The target is uL22, a protein of the large subunit of the bacterial ribosome. The site joins a patch of strand and helix to the chain's C-terminal tail, and the binder is an antibody Fv.

Target sequence: MQAKAVLRHTPTSPRKMRIVAGLIRGKQVDQAKAILMNSTKAASRNVMQTLKSAVANYSQKNPDTRAGDNDLFIKEIFVDEGPTIKRMLPAPMGRAYRIRKRSNHLTIIVDTVNPVS

Starting binder: VH: DVQLQESGPSLVKPSQTLSLTCSVTGDSVTRSTWSWIRKFPGNRLEYMGYVESNGKTNYNPSLKSRISITRDTSKNQYYLDLNSVTTEDTATYYCANTSSFYWGQGTLVTVSA VL: DIVLTQSPATLSVTPGNSVSLSCRASQSILIVLHWYQQKSHESPRLLIKAASTLQSGIPSRFSGSGSGTDFTLSINSVETEDFGMYFCQQTYNDPVTFGGGTKLEIK

This is the structural model for those sequences.
Amino acid sequence: MQAKAVLRHTPTSPRKMRIVAGLIRGKQVDQAKAILMNSTKAASRNVMQTLKSAVANYSQKNPDTRAGDNDLFIKEIFVDEGPTIKRMLPAPMGRAYRIRKRSNHLTIIVDTVNPVS
Amino acid sequence: DVQLQESGPSLVKPSQTLSLTCSVTGDSVTRSTWSWIRKFPGNRLEYMGYVESNGKTNYNPSLKSRISITRDTSKNQYYLDLNSVTTEDTATYYCANTSSFYWGQGTLVTVSA
Amino acid sequence: DIVLTQSPATLSVTPGNSVSLSCRASQSILIVLHWYQQKSHESPRLLIKAASTLQSGIPSRFSGSGSGTDFTLSINSVETEDFGMYFCQQTYNDPVTFGGGTKLEIK
């Protein structure tokens, strides 16, 4: 039975997160962890945390299965755009301006490469 | 280390039940998924079915009315029963662990009058 | 059922040359495709797990690639010990199915 983890309201832009997600799409979990450990991109920590959560959720859903990182693969990984938070900041000369903080929701689904249990 | 060994008769008459035993050492039959696979003359492989760690079975639909896979946790063995065999069931039968993808040595079973 | 079609059925090669074996699935199986070698009088041996993961103890001249429906097993510089049958297997959906095999033989 496949397992899912979702990281909500990450302050990184969807584009930046999708770059990191693309590095590991369709990989076995042990390969994905190695890629993320060697990545210098800022979003890699959030992706690694979410991947570890998905693996833990798999173990919880499949308690009699002894699936290791080399038995699991990333079945789906995708990033949805989250809320954009608008802020007003003061500016010199008395005029306020707006900035936008983009966010995202990262979803990782893992499953086994072994026959379904 | 995990090892699997098939045992059972090498000759079975048509209409009888083919019964095989897989003896497992180095792991428990309750801790993984255990399968039966057969290889026909002419090198065609057929995945017959498996029993999961929780005891649930999954059978190839082509065999579902004839096949039973069971296990005996006290002997650390699992079994194949294939009912109503015909000469077309002549094959080499393998037991296998699906997590390690390791296969037993196989046993040839001939179905003949 | 997911059909795996292996080609060619037989592949003749001179030792030292490189070859590629094809496995095509009737529908996407993502990366959930495994490669086995079976020599005469032996059990199948897992070479490649999940399309591309080389198994421990398998020579590095073997490699796997592909995803979705098209998969390739490559053997660099074939050695005489490599001759035998090669099968692909999918474990993505039940029932588990195998390809029809490719026989690798000496030219």

All structures and binding effects here are computed, and none has been measured. H: and L: mark the binder's heavy and light chains, each numbered sequentially; unprefixed residues belong to the target. Each candidate is made from and compared with the parent, the best design so far.

What does L:p.Lys49Arg + L:p.Thr53Tyr do? Framework residue L:Lys49 forms a salt bridge with Asp71, hydrogen-bonds to the Asn70 backbone and touches Val113, while L:Thr53 in CDR-L2 bonds to Gln28. The candidate badly underperforms in silico. No reliable pose emerges, so neither change can be singled out.

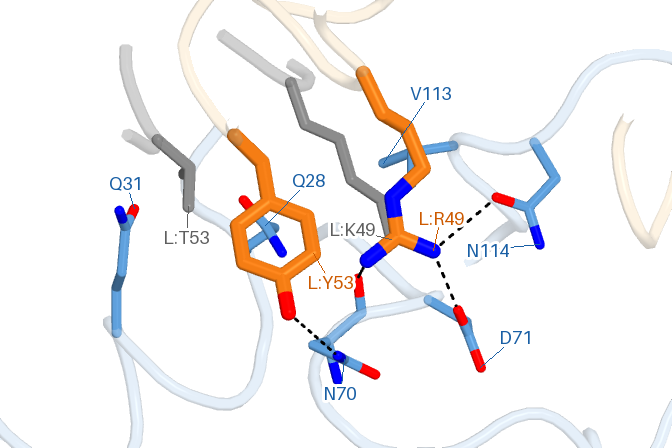
L:p.Lys49Arg + L:p.Thr53Tyr near Gln28, Asn70 and Asp71, with old side chains gray, new ones orange and target residues blue. Here and below, any dashes link polar atoms that lie close in one sampled model; the discussion ignores those that don't recur across predictions.

How does H:p.Glu52Lys + L:p.Leu30Phe fare? H:Glu52 in CDR-H2 grazes Val116 and Ser117, and L:Leu30 in CDR-L1 rests on Phe73. The calculation favors this candidate, which becomes the parent. The lysine meets Ser117, and the phenylalanine spans Phe73 and Lys75, a surface that plausibly suits a broad ring. Hydrogen bonds also appear from H:Asn54 to Asp64 and from L:Tyr92 to Lys75.

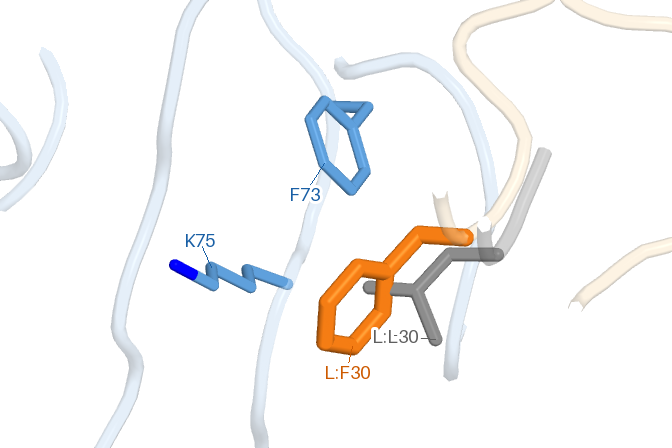
L:p.Leu30Phe beside Phe73 and Lys75.

What about H:p.Ser53Glu + H:p.Thr98Leu + L:p.Thr53Ser? H:Ser53 bonds to the Asp64 backbone, H:Thr98 in CDR-H3 lies against Pro115, and L:Thr53 bonds to Gln28 and Gln31. Together the changes are expected to help, and all are kept. Both new residues at position 53 make only glancing contact, but leucine stays on Pro115 and H:Tyr50 gains a bond to the Ser117 backbone. A better grip on the tail may outweigh the lost bonds.

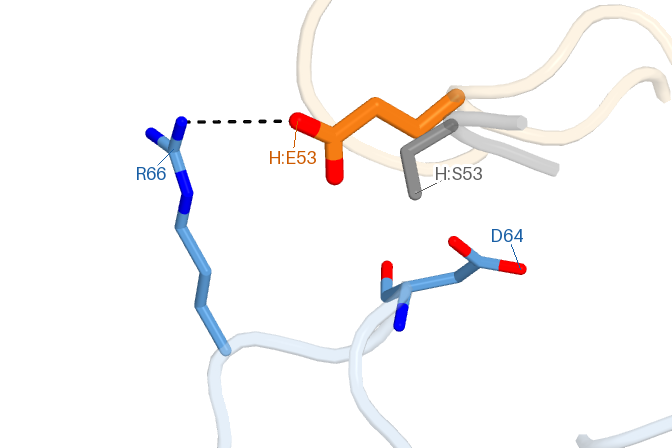
H:p.Ser53Glu beside Asp64 and Arg66.

Where does H:p.Lys52Arg + L:p.Lys49Met lead? In this parent H:Lys52 only brushes Ser117, while L:Lys49 holds Asn70 and Asp71. The candidate is expected to be a much weaker binder, and the model cannot place it with confidence. Methionine can form neither the salt bridge nor that hydrogen bond, a likely cost, though the arginine may contribute.

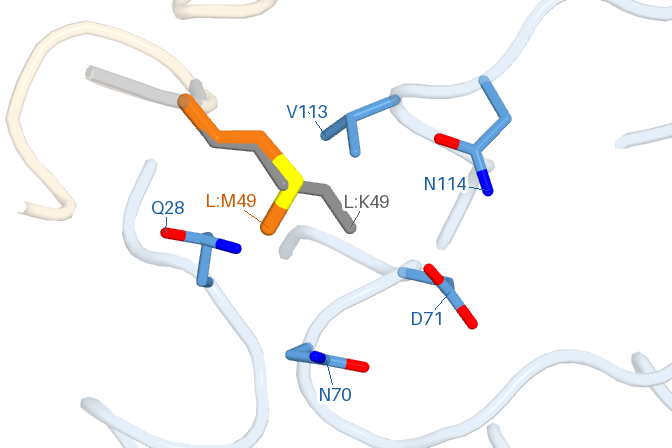
L:p.Lys49Met laid onto the parent's pose, near Asn70, Asp71 and Val113.

What follows from H:p.Ser99Leu + L:p.Thr91Ala? H:Ser99 touches Asn114, and L:Thr91 in CDR-L3 bonds to the Val113 backbone and contacts Pro115. This candidate outperforms the parent in silico and replaces it. Leucine covers Asn114 and Pro115, while alanine keeps the proline contact without the bond. Added nonpolar packing may explain the gain, along with the loss of a close approach between positively charged H:Arg31 and Arg66.

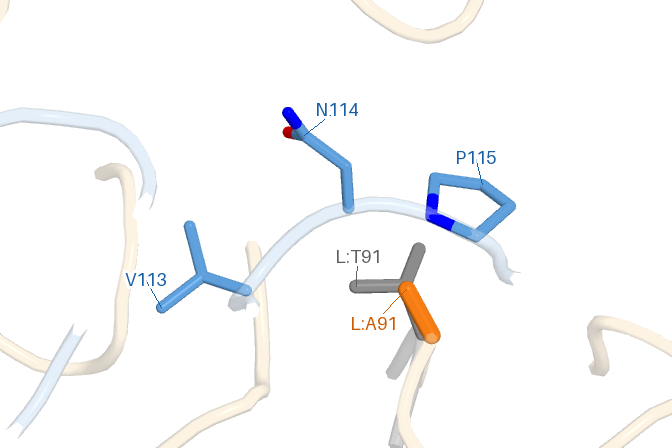
L:p.Thr91Ala beside Val113, Asn114 and Pro115.

How does L:p.Ile31Arg + L:p.Lys49Arg + L:p.Ser53Gln compare? L:Ile31 sits on Phe73, L:Lys49 holds Asn70 and Asp71, and L:Ser53 now bonds to Gln28. The calculation strongly disfavors the trio and finds no dependable pose. Putting a charge in place of a nonpolar contact with Phe73 is one possible cause.

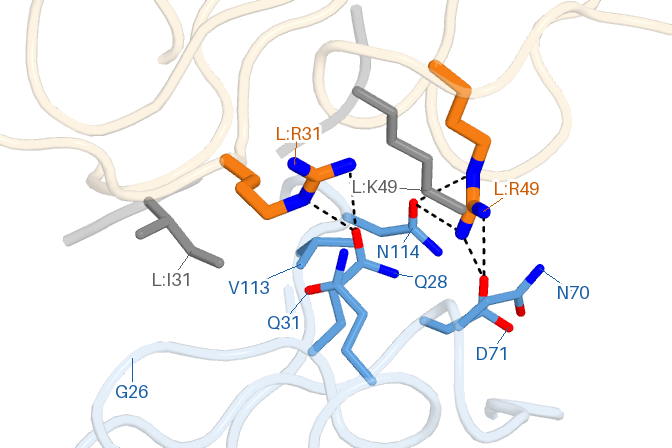
L:p.Ile31Arg + L:p.Lys49Arg near Gly26, Gln28, Asn70 and Asp71.

What happens with H:p.Tyr50Phe + L:p.Ser53Arg + L:p.Val96Leu? H:Tyr50 bonds to the backbone of Val116 and Ser117, L:Ser53 bonds to Gln28, and L:Val96 touches Pro115. Predicted binding is about the same, so the parent stays. Arginine keeps the Gln28 bond and adds a salt bridge to Asp30, and leucine still meets Pro115. Phenylalanine lacks the hydroxyl to bond with the tail, and L:Lys49 loses its Asn70 bond, so gains and losses may cancel.

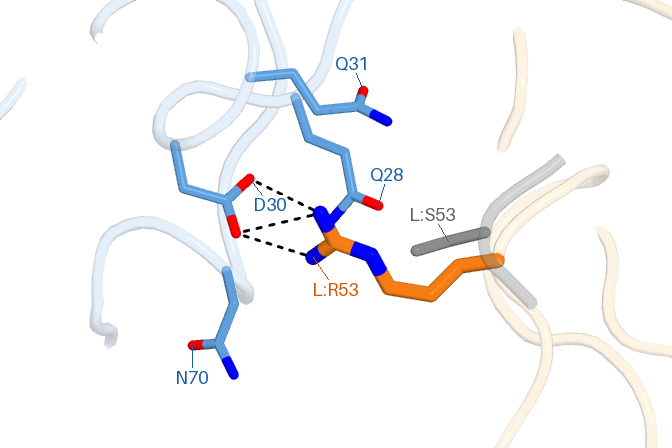
L:p.Ser53Arg beside Gln28, Asp30 and Gln31.

And L:p.Phe30Tyr + L:p.His34Phe + L:p.Ser53Tyr? L:Phe30 covers Phe73 and Lys75, L:His34 in CDR-L1 bonds to the Val113 backbone, and L:Ser53 bonds to Gln28. These changes are expected to hurt badly. L:Tyr30 keeps the old contacts, and L:Tyr53 lies against Gln28 and bonds to Gln31, but L:Phe34 hardly reaches Val113. The lost backbone bond is a reasonable suspect, as is bulk at L:53.

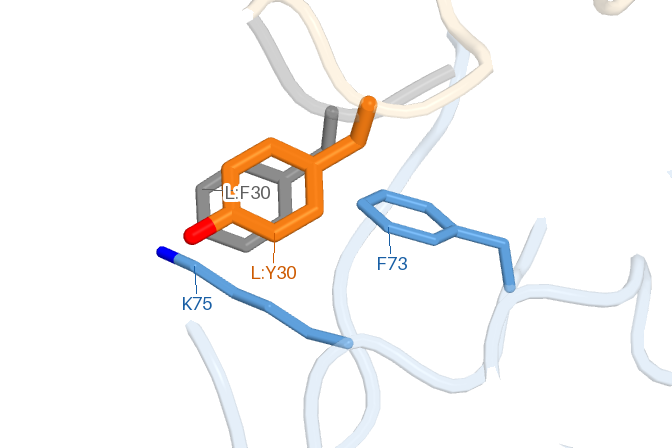
L:p.Phe30Tyr beside Phe73 and Lys75.

What does L:p.Ile31Ser + L:p.Tyr92Lys bring? L:Ile31 contacts Phe73, while L:Tyr92 leans on Lys75 and hydrogen-bonds to it. The candidate is expected to bind far more weakly and has no trustworthy pose. Serine offers Phe73 little nonpolar surface, and the new lysine could repel Lys75.

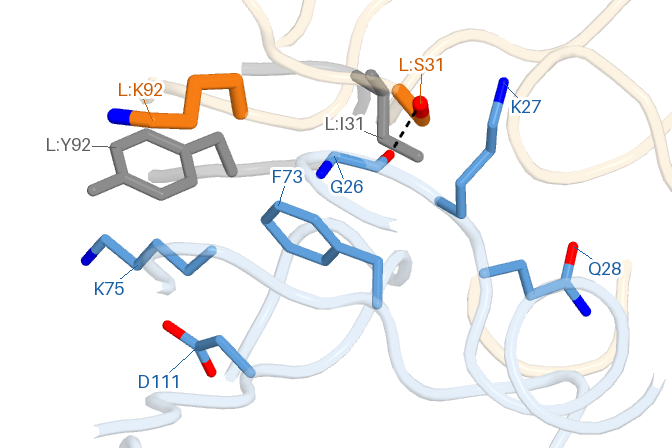
L:p.Ile31Ser + L:p.Tyr92Lys near Phe73 and Lys75.

What is the effect of L:p.Ser53Thr + L:p.Ala91Gly? L:Ser53 bonds to Gln28, and the methyl of L:Ala91 rests on Pro115. In silico, the candidate underperforms by a wide margin. Threonine misses the Gln28 bond, and glycine barely meets the tail. Removing the methyl may leave a gap and loosen the loop, though the two effects cannot be separated.

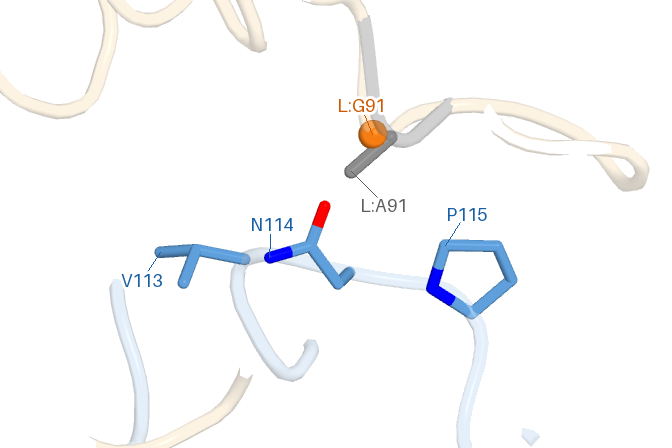
L:p.Ala91Gly near Val113, Asn114 and Pro115, with the parent laid onto the candidate's pose.

How about H:p.Phe101Asp + L:p.Asn93Lys + L:p.Asp94Ser? H:Phe101 in CDR-H3 and L:Asn93 in CDR-L3 have no lasting target contact, and L:Asp94 skims Val116 and Ser117. The candidate is expected to be a stronger binder and becomes the parent. None of the new residues touches the target steadily, so their contacts do not explain the result. The effect may be indirect: H:Tyr50 gains packing on Ser117, H:Leu98 on Val116 and L:Ile31 on Val113, although a salt bridge from H:Glu53 to Arg66 and the contact of L:Val96 with Pro115 disappear.

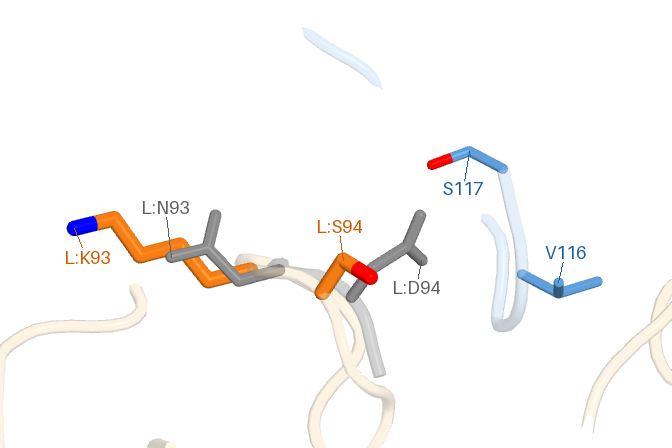
L:p.Asn93Lys + L:p.Asp94Ser near Val116 and Ser117.

What comes of H:p.Thr33Arg + L:p.Phe30Leu? H:Thr33 in CDR-H1 sits against Val116, and L:Phe30 against Phe73 and Lys75. The pair is heavily disfavored by the calculation. Leucine retains both contacts and arginine bonds to the Pro115 backbone, but H:Tyr50 and H:Leu98 lose their packing on Val116, and H:Asn54 its bond to Asp64. The long arginine may disrupt the fit around Val116, and giving up the ring may add to the cost.

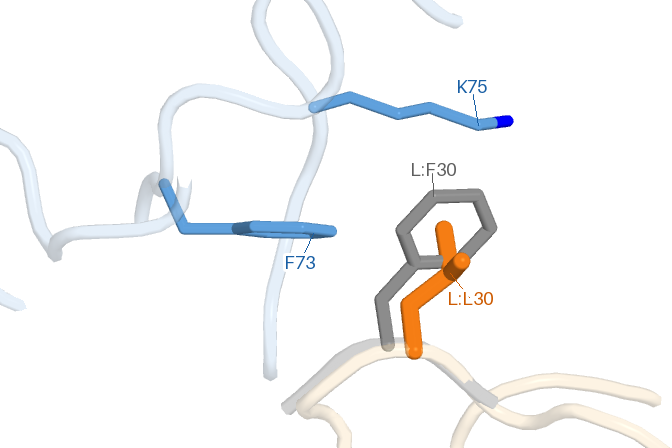
L:p.Phe30Leu beside Phe73 and Lys75.

Where does L:p.Ala50Asn + L:p.Gln89Met stand? L:Ala50 in CDR-L2 fits against Gln28 and Val113, and L:Gln89 in CDR-L3 bonds to the Pro115 backbone. The changes are expected to hurt severely, and no convincing pose is found. Asparagine may be too large or polar for that spot, and methionine cannot donate the hydrogen bond.

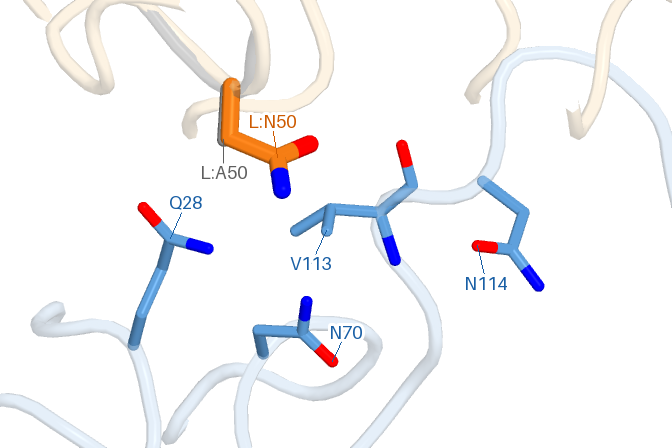
L:p.Ala50Asn laid onto the parent's pose, near Gln28 and Val113.

What does the model make of L:p.Lys49Arg + L:p.Tyr92Phe? L:Lys49 engages Asn70 and Asp71, and L:Tyr92 both packs and bonds with Lys75. The calculation is essentially indifferent, and the parent stays. Arginine preserves both interactions and adds a bond to Asn114, while phenylalanine keeps only the packing. Arginine is thus tolerated here, suggesting that its accompanying changes caused the earlier setbacks, although the parent also differs.

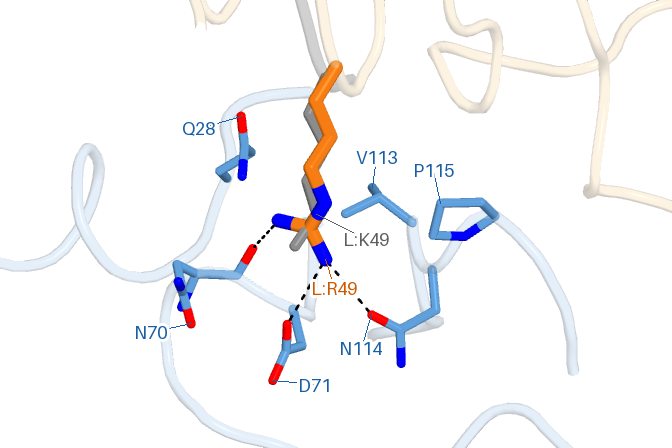
L:p.Lys49Arg beside Asn70, Asp71 and Asn114.

How does H:p.Leu99Ser + L:p.Ser53Thr perform? H:Leu99 now lies across Asn114 and Val116, and L:Ser53 bonds to Gln28. The candidate underperforms in silico. Threonine bonds to both Gln28 and Gln31, but serine scarcely reaches Asn114, and H:Leu98 slips off Val116. Reduced cover of the tail is the likelier cause.

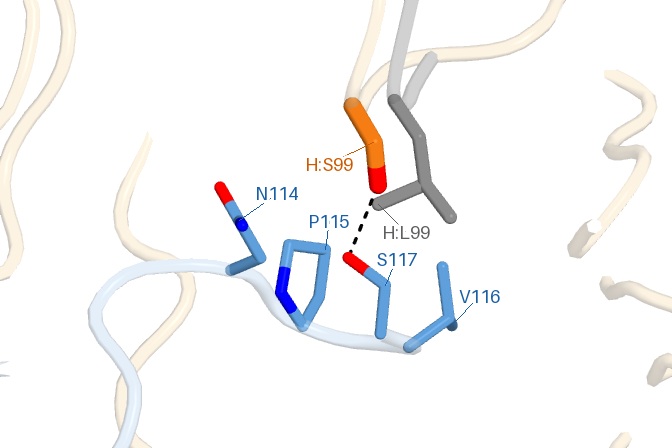
H:p.Leu99Ser near Asn114, Pro115 and Val116.

What results from L:p.Phe30Tyr + L:p.His34Val? L:Phe30 spans Phe73 and Lys75, while L:His34 bonds to the Val113 backbone and touches Pro115. This is expected to be a weaker binder. Tyrosine keeps the ring's contacts, but valine has no steady hold on the target, and the L:Gln89 bond to Pro115 also goes. Losing histidine again seems costly, though both of its replacements came with L:p.Phe30Tyr.

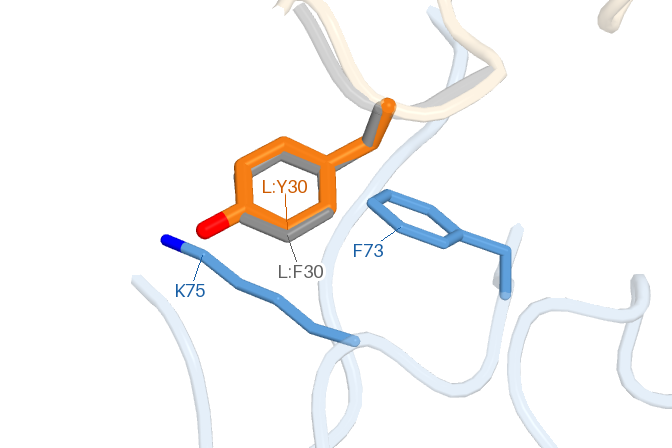
L:p.Phe30Tyr next to Phe73 and Lys75.

The best design is therefore the parent established by H:p.Phe101Asp + L:p.Asn93Lys + L:p.Asp94Ser, which also carries H:p.Glu52Lys + H:p.Ser53Glu + H:p.Thr98Leu + H:p.Ser99Leu + L:p.Leu30Phe + L:p.Thr53Ser + L:p.Thr91Ala. It far outperforms the start in silico, with a confidently predicted interface.

Final binder: VH: DVQLQESGPSLVKPSQTLSLTCSVTGDSVTRSTWSWIRKFPGNRLEYMGYVKENGKTNYNPSLKSRISITRDTSKNQYYLDLNSVTTEDTATYYCANLLSDYWGQGTLVTVSA VL: DIVLTQSPATLSVTPGNSVSLSCRASQSIFIVLHWYQQKSHESPRLLIKAASSLQSGIPSRFSGSGSGTDFTLSINSVETEDFGMYFCQQAYKSPVTFGGGTKLEIK

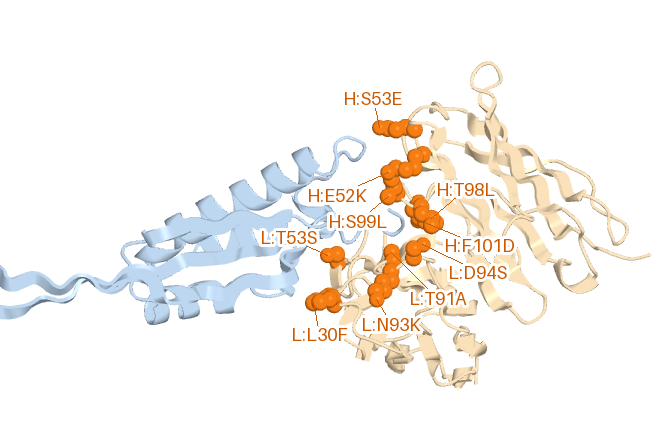
The final complex, with the target pale blue, the binder pale orange and side chains that differ from the start as orange spheres.

What does this target want from a binder? The predictions favor enclosing the tail from Val113 to Ser117 with nonpolar surface from H:Leu98, H:Leu99, L:Ala50, L:Ala91 and compact H:Thr33, while H:Tyr50, L:His34 and L:Gln89 hydrogen-bond to its backbone. Around Phe73 and Lys75, they favor rings at L:30 and L:92 and aliphatic side chains at L:31 and L:32. Asp71 is best met by lysine or arginine at L:49, with L:Ser53 bonding to Gln28 and H:Asn54 to Asp64.

The predictions disfavor candidates that remove the charge at L:49, the histidine at L:34 or the packing on the tail. The same goes for polar residues at L:31, tyrosine at L:53, and larger side chains at H:33 or L:50. Because every candidate combines changes, these preferences for individual positions remain inferences.